# Side-chain replacements in a minibinder against a NADAR domain-containing protein

The target was a NADAR domain-containing protein from Rhodovirinae, represented by this sequence: MTNVLETAQKPIMGFRDEYRWLSNFYHAPITVTGFEYDNTEAAYQAAKTINIQHREQFKHLTGAQAKKQGRNVILRHDWDFVKLEIMELVLRAKFMTHPDLAQKLKDTGSRDIIEFNTWGDTYWGQIKDSKGKLVGDNILGKLLMNIRSDIK

The starting binder was a helical protein of 94 residues: MKEKEIKKLAKKAKKLHFSGDKKSAKEVLKELKKYEKEILKIAGVDEKTYKEYIEKEKNLDKKAKEKNEEASLFNFEDFMYEEILLILMRIFRQ

Predicted starting complex, target first:
């Protein structure tokens, strides 16, 4: 009997090893807001400011450098309202720009994608609480799954 | 124009943009720009703050063009396109 193994679709838990390409830190040049960035993290962090010269300073940064520099920007007034849309914009640019990555995302089928982390981010991802339970909104994972559903 | 019709056009612009048809998306956004006040209200964006922000960036672009600064990679038209797109995307968050 060949039941389709509806294996409890094992979640993709964190963006490491064979799934590193899901990370915002992954080198995947994109163009958004008129500038080219080496990764989606740099594009996202640059969008925190409306100062064009400060945005340009992110063009050649790694994800780690961009995250560090992003702590020092003067935030646009609507950041908390727009950060979701900015993340969607940069992620969609990544998978539009890189068909190989779009195919990899499509190949994850219907698996849950979870930005599991140990640094306490419960908005974009999830962490384990003291009982080992996953907590957090996993907004980054949800965006990736929504983008996946739009790939033909 | 009614909110429902604005949302229909905004959805069309988003779909065109993310399918790679930026030219058609720009045409829809140009039509939507005629209803900027209504769009800002639907998206929950303070009109005064938004207009001050846009005017500041417009003036910076004008000054750069007056100096004929070729090193500038800033394109105010592309800036406005993406800012309007971000506002429209907020409309569908709920």
């Amino acid at each position: 009997m060949t039941n389709v193994l509806e294996t409890a679709q094992k979640p993709i838990m964190g963006f490491r090893d064979e799934y590193r390409w899901l990370s915002n830190f992954y080198h995947a040049p994109i163009t958004v807001t008129g500038f080219e960035y080496d990764n989606t993290e740099a594009a996202y962090q640059a969008a925190k400011t409306i100062n064009i010269q400060h945005r340009e300073q992110f063009k050649h940064l790694t994800g780690a450098q961009a995250k560090k520099q992003g702590r020092n920007v003067i935030l646009r007034h609507d950041w908390d309202f727009v950060k979701l849309e900015i993340m969607e914009l940069v992620l969609r640019a990544k998978f539009m720009t890189h068909p190989d990555l779009a195919q990899k995302l499509k190949d994850t089928g219907s698996r849950d994608i979870i930005e599991f982390n140990t640094w306490g981010d419960t908005y974009w991802g999830q962490i384990k609480d003291s009982k080992g339970k996953l907590v957090g909104d996993n907004i980054l994972g949800k965006l990736l799954m929504n983008i996946r559903s739009d790939i033909k | 124009m009614k909110e429902k019709e604005i949302k229909k056009l905004a959805k069309k612009a988003k779909k065109l943009h993310f399918s790679g048809d930026k030219k058609s998306a720009k045409e829809v956004l140009k039509e939507l720009k005629k209803y900027e006040k209504e769009i800002l209200k639907i998206a929950g964006v303070d009109e005064k703050t938004y207009k001050e922000y846009i005017e500041k960036e417009k003036n910076l672009d004008k000054k750069a063009k007056e100096k004929n600064e070729e090193a500038s990679l800033f394109n105010f038209e592309d800036f406005m396109y993406e800012e309007i797109l971000l506002i429209l995307m907020r409309i569908f968050r709920q």

The site comprised target residues around T33–F35, I50–R55 and R76–D78, together with a helical face running from F81 to M96. Initially, the binder's fourth helix set L86, M89 and R90 against that face, flanked by F18 from its first helix. Binder K14, E83 and R93 formed salt bridges with target E88, R76 and E85, respectively.

All structures and outcomes here were predicted computationally, and none was tested by experiment.

## E70K, A71S and F79L

The design combining E70K, A71S and F79L was a winner over the starting binder in predicted binding. Binder F79 had made no steady contact, whereas leucine rested against target I50, perhaps because the smaller aliphatic side chain fitted better. Binder positions 70 and 71 stayed off the interface, although no replacement could be credited alone. All three were carried forward into the running best.

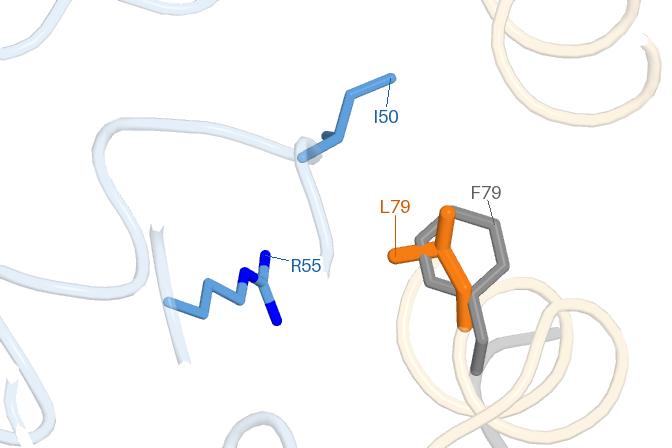
Binder F79L beside target I50 and R55, with the old side chain in gray, the new in orange and target residues in blue. Here and below, any dashes link polar atoms that lie close in one sampled model; the text goes by what most predictions agree on, which may be fewer bonds.

## A43G and M80V

With A43G and M80V, modelled affinity was higher than that of the running best. Neither binder position touched the target steadily, before or after, so the effect was presumably indirect. Elsewhere, binder E57 gained a hydrogen bond to target N51 and binder A64 met target Q53, while binder R93 lost its hydrogen bond to the backbone of target F81. Both replacements were kept.

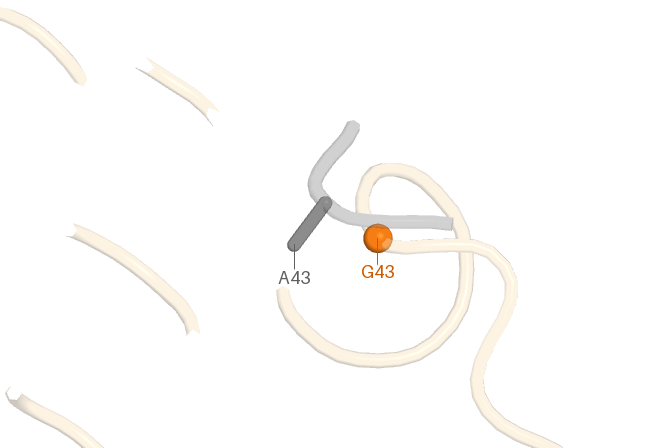
Binder A43G, with no target residue close enough to be drawn.

## H17W, F74I and E82D

The H17W, F74I and E82D design was predicted to engage the target far less strongly than the running best, and was discarded. Binder W17 reached target M96 as well as L89, and binder I74 exchanged target T33 for F35. Binder D82 hydrogen-bonded to the backbone of target T33 but lost glutamate's salt bridge to target R55, plausibly because aspartate is shorter. The bridge between binder K14 and target E88 also disappeared, as did binder Y53's contacts with target R76 and H77.

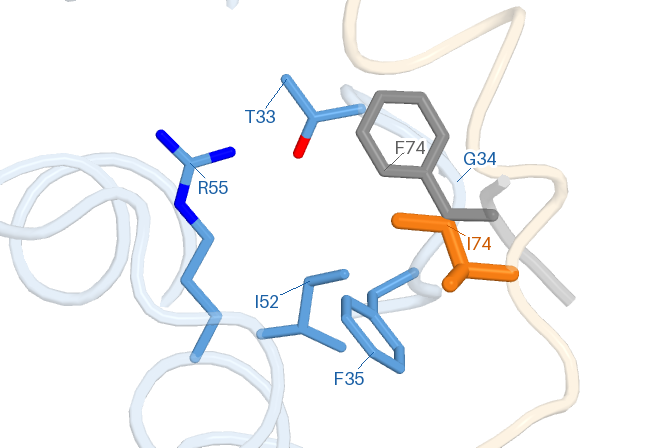
Binder F74I among target T33, G34, F35, I52 and R55.

## K22T, L60Q and L79D

Together, K22T, L60Q and L79D greatly weakened computed binding and were dropped. The binder could no longer be placed reliably. Its K22 and L60 had only grazed the target, but L79 had lain against target I50, a hydrophobic neighbour likely to suit a carboxylate poorly.

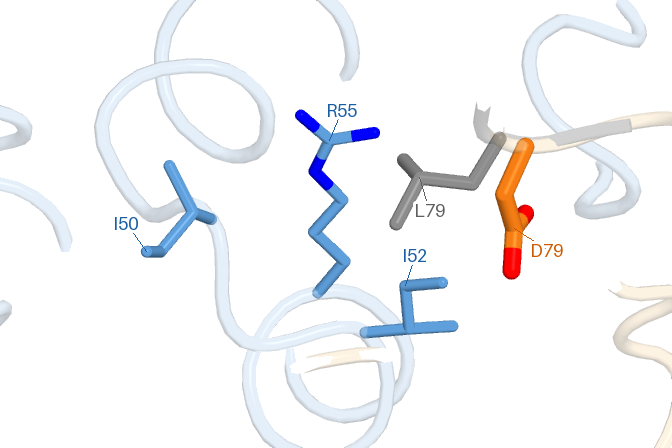
Binder L79D near target I50, I52 and R55.

## K22M, I54V and L85F

The replacements K22M, I54V and L85F sharply reduced predicted affinity and were not kept. No dependable complex emerged, although all three original binder residues had been marginal to the interface. Those faint contacts did not explain so large a loss.

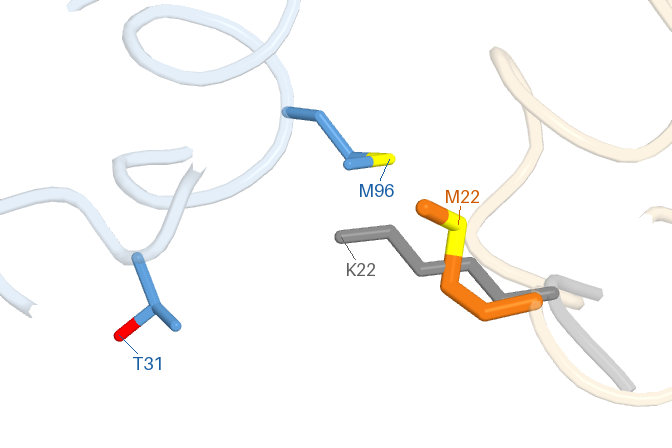
Binder K22M, overlaid on the earlier pose, near target T31 and M96.

## L60Y, E82D and E83G

Adding L60Y, E82D and E83G was expected to make binding much weaker, so the running best stood. Binder E82 and E83 had paired with target R55 and R76. Shortening one acid and removing the other may have undone that pairing, and glycine can also destabilize a helix, but the new arrangement was too uncertain to inspect.

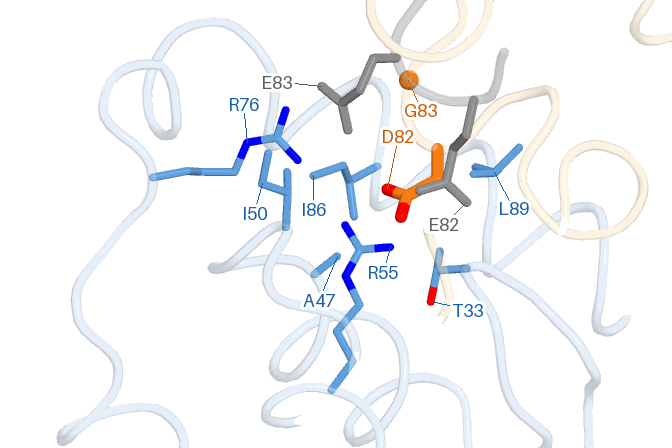
Binder E82D and E83G, overlaid on the earlier pose, with target residues including T33, R55 and R76.

## E57D, F76L and L86V

The combination of E57D, F76L and L86V was roughly neutral for predicted binding and was not adopted. Binder D57 lost glutamate's hydrogen bonds to target N51 and the I52 backbone, and binder L76 made no steady contact. Binder V86 held target V82 and I86 but released E85. The binder also shifted, moving its L79 from target I50 to T33 and I52, which may have offset the losses.

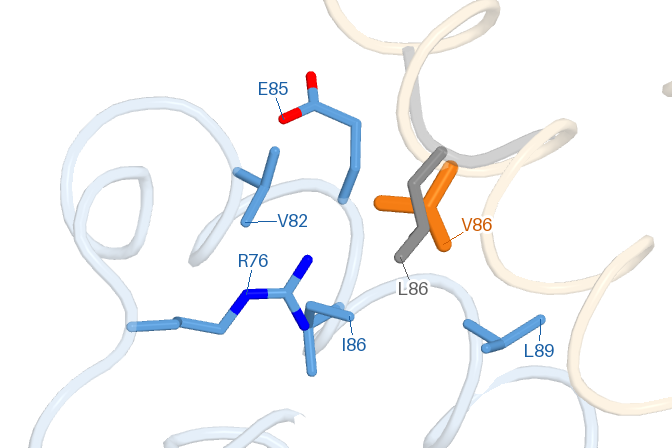
Binder L86V facing target R76, V82, E85, I86 and L89.

## E57R, L85E and R93I

Modelled affinity with E57R, L85E and R93I was far lower than that of the running best, and the design, which lacked a credible placement, was set aside. Binder R93 had formed salt bridges with target E85 and E88, which isoleucine cannot make. Arginine at binder position 57 was also an unlikely substitute for a hydrogen-bond acceptor.

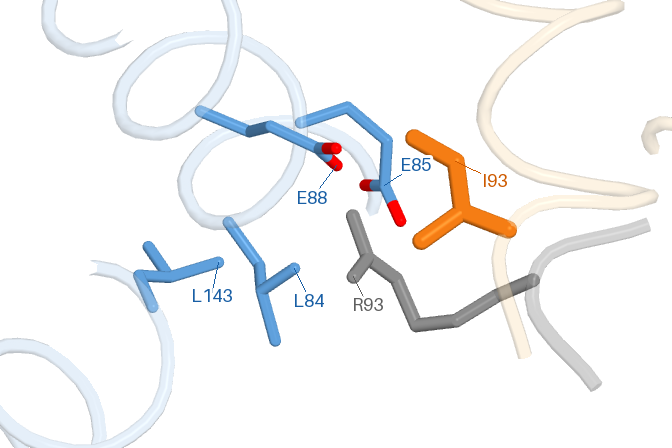
Binder R93I, overlaid on the earlier pose, near target L84, E85, E88 and L143.

## S72H and E82R

The S72H and E82R design engaged the target far less strongly in the prediction and was rejected. Its position on the target was unresolved. Binder S72 had leaned on target F35, and reversing the charge of binder E82 probably turned attraction to target R55 into repulsion.

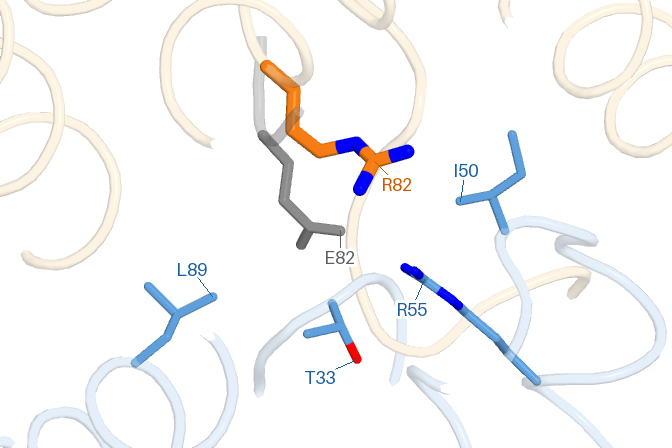
Binder E82R, overlaid on the earlier pose, near target T33, I50, R55 and L89.

## F74Y and M89H

Introducing F74Y and M89H severely weakened predicted binding and left no trustworthy complex, so neither was retained. Binder F74 had covered target T33, G34 and I52, while binder M89 had lain along target E85 and E88. Both replacements put polar groups into packed positions, where shedding water may have been costly.

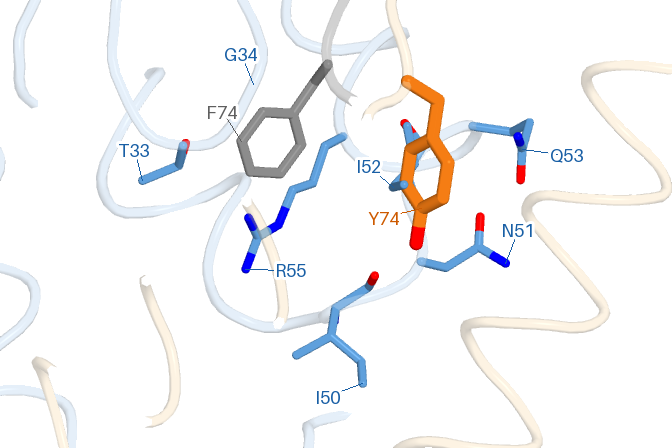
Binder F74Y, overlaid on the earlier pose, with target residues including T33, G34 and I52.

## D61K and R93M

The D61K and R93M replacements greatly reduced computed affinity and were abandoned. No binding geometry was well supported. Binder D61 had only brushed target I52 and Q53, so the likelier cause was the loss of binder R93's charge beside target E85 and E88. Methionine offers length but cannot form a salt bridge.

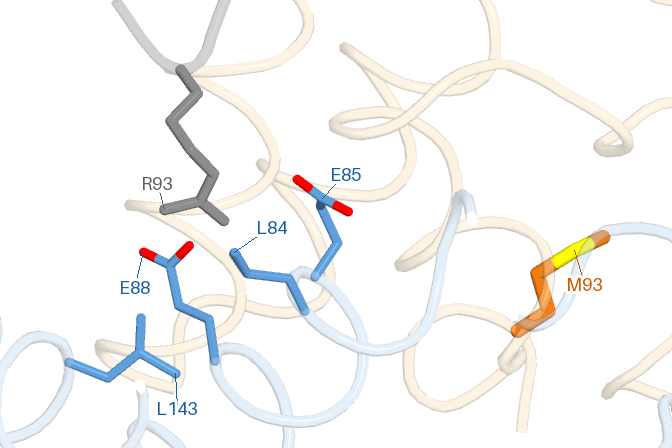
Binder R93M, overlaid on the earlier pose, near target L84, E85, E88 and L143.

## K22L and L79W

Adding K22L and L79W was predicted to make binding much weaker, and the running best was unchanged. Binder L22 had no steady partner, and binder W79 met target T33 instead of I50. Contacts from binder Y53 to target R76 and binder A64 to target Q53 were lost, along with binder E57's hydrogen bond to target N51. The bulky indole may have disturbed the seating of the binder's third helix.

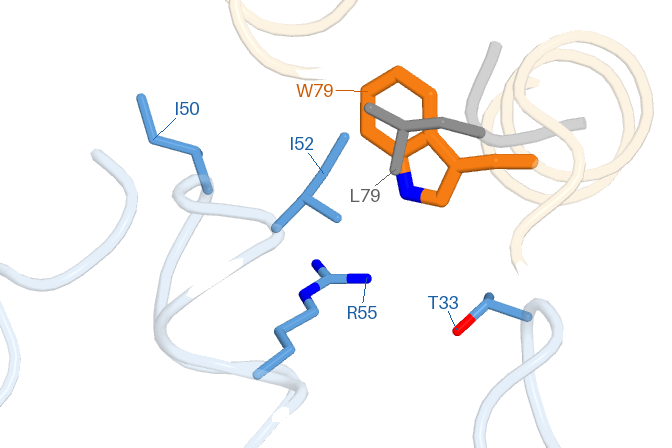
Binder L79W among target T33, I50, I52 and R55.

## G20L, L79F and L86F

The G20L, L79F and L86F design lost by a wide margin in predicted binding and went no further. It had no reliable docked arrangement. Binder position 79 reverted to the phenylalanine that had originally missed target I50, and a ring at binder position 86 may have crowded target V82, E85 and I86. Binder G20 had merely skimmed target M96.

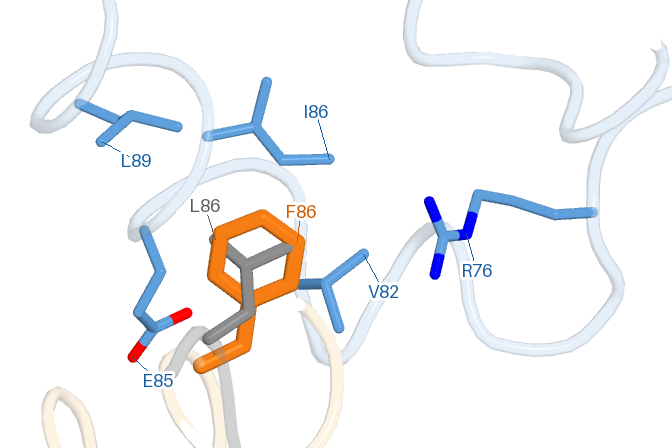
Binder L86F facing target R76, V82, E85, I86 and L89.

## L60V, S72N and E82R

With L60V, S72N and E82R, computed affinity was far below that of the running best, and none was carried forward. The complex was again poorly defined. Repulsion between binder R82 and target R55 remained plausible, but binder S72, the neighbour of target F35, had once more changed alongside it.

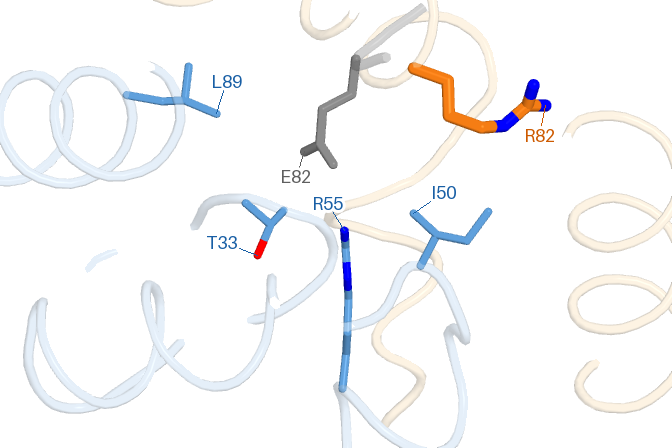
Binder E82R, overlaid on the earlier pose, beside target T33, I50, R55 and L89.

## S19T, L60I and F74L

The S19T, L60I and F74L design was modelled as engaging the target far less strongly, and was discarded. Binder positions 19 and 60 remained peripheral. Binder L74 kept target T33 and G34 but no longer reached I52, suggesting that leucine could not span this patch as the aromatic ring had.

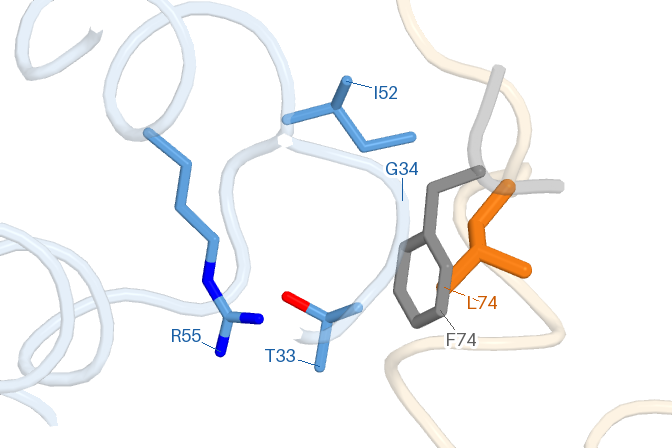
Binder F74L near target T33, G34, I52 and R55.

## F74Y and M89L

Pairing F74Y with M89L greatly weakened predicted binding, and the pair was dropped. Binder Y74 kept phenylalanine's partners and added target F35, while binder L89 retained target E85 but lost E88. Binder E57's hydrogen bond to target N51 moved to that residue's backbone. Either the added hydroxyl or leucine's shorter reach could have been responsible.

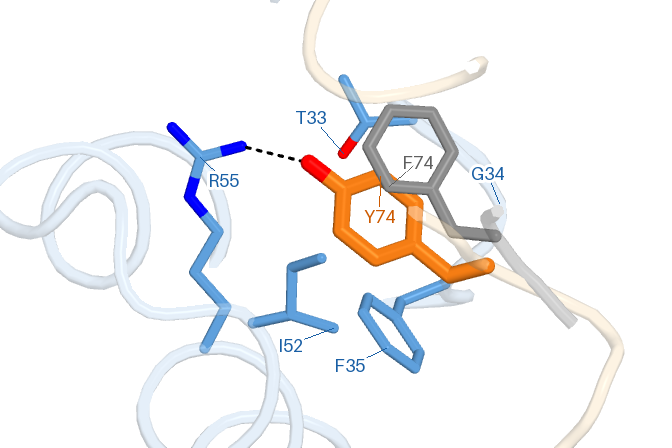
Binder F74Y among target T33, G34, F35, I52 and R55.

## S71Q and E82K

The S71Q and E82K replacements steeply reduced modelled affinity and were not kept. The binder found no convincing placement. Because its S71 had made no steady contact, the more probable cause was lysine at binder position 82 facing the like charge of target R55.

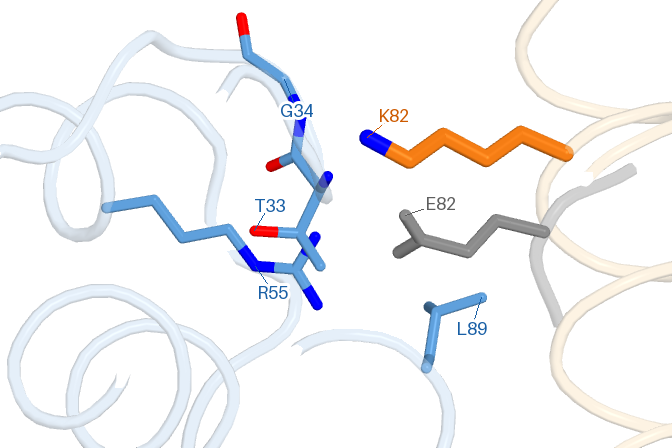
Binder E82K, overlaid on the earlier pose, near target T33, G34, R55 and L89.

## E57R, A64M and R93E

Adding E57R, A64M and R93E was expected to make binding far weaker, and the design was rejected. Its geometry was uncertain, but in the earlier arrangement binder E93 would have faced the acidic target E85 and E88. Binder E57's hydrogen bonds were probably lost too, and methionine at binder position 64 may have crowded target Q53.

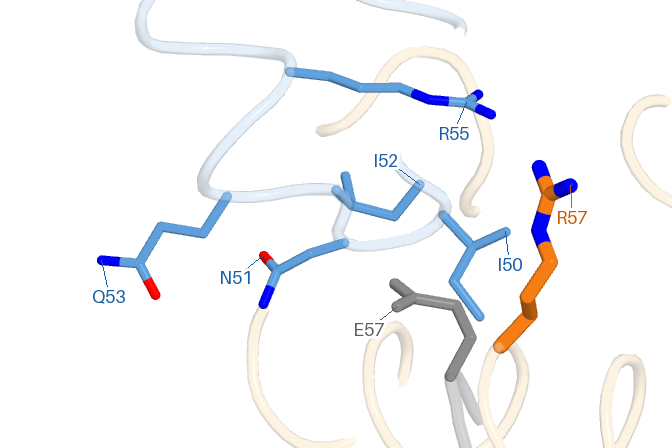
Binder E57R near target I50, N51, I52, Q53 and R55.

## The final design and the target's preferences

The best design overall carried A43G, E70K, A71S, F79L and M80V, and its predicted binding was far better than that of the starting binder, with a confidently modelled interface.

Its sequence was: MKEKEIKKLAKKAKKLHFSGDKKSAKEVLKELKKYEKEILKIGGVDEKTYKEYIEKEKNLDKKAKEKNEKSSLFNFEDLVYEEILLILMRIFRQ

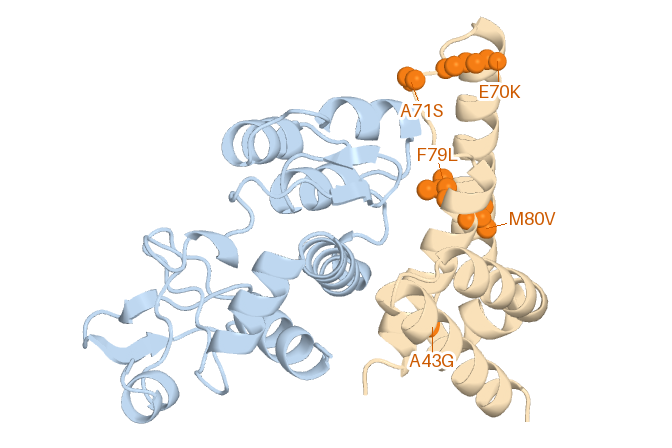
The final complex, with the target in pale blue, the binder in pale orange and side chains that differ from the start as orange spheres.

Because replacements always came in groups, the preferences of single positions remained inferences. The predictions favored complementary charges: binder E82 against target R55, binder E83 against target R76, and binder R93 against target E85 and E88. Binder K14, F18, Y53 and R90 also carried the interface but were never varied.

Among the binder's packing positions, the predictions favored phenylalanine at 74 across target T33, G34 and I52, leucine at 79 against target I50, and methionine at 89 along target E85 and E88. An aliphatic residue suited binder position 86 and an acid suited position 57, with valine and aspartate tolerated together in a shifted complex.

The predictions disfavored binders that shortened or reversed the acid at 82, removed the charge at 83 or 93, placed arginine at 57, or put an aromatic or acidic residue at 79 or a ring at 86. Even conservative replacements at binder positions 74 and 89 appeared only in designs with much weaker predicted binding.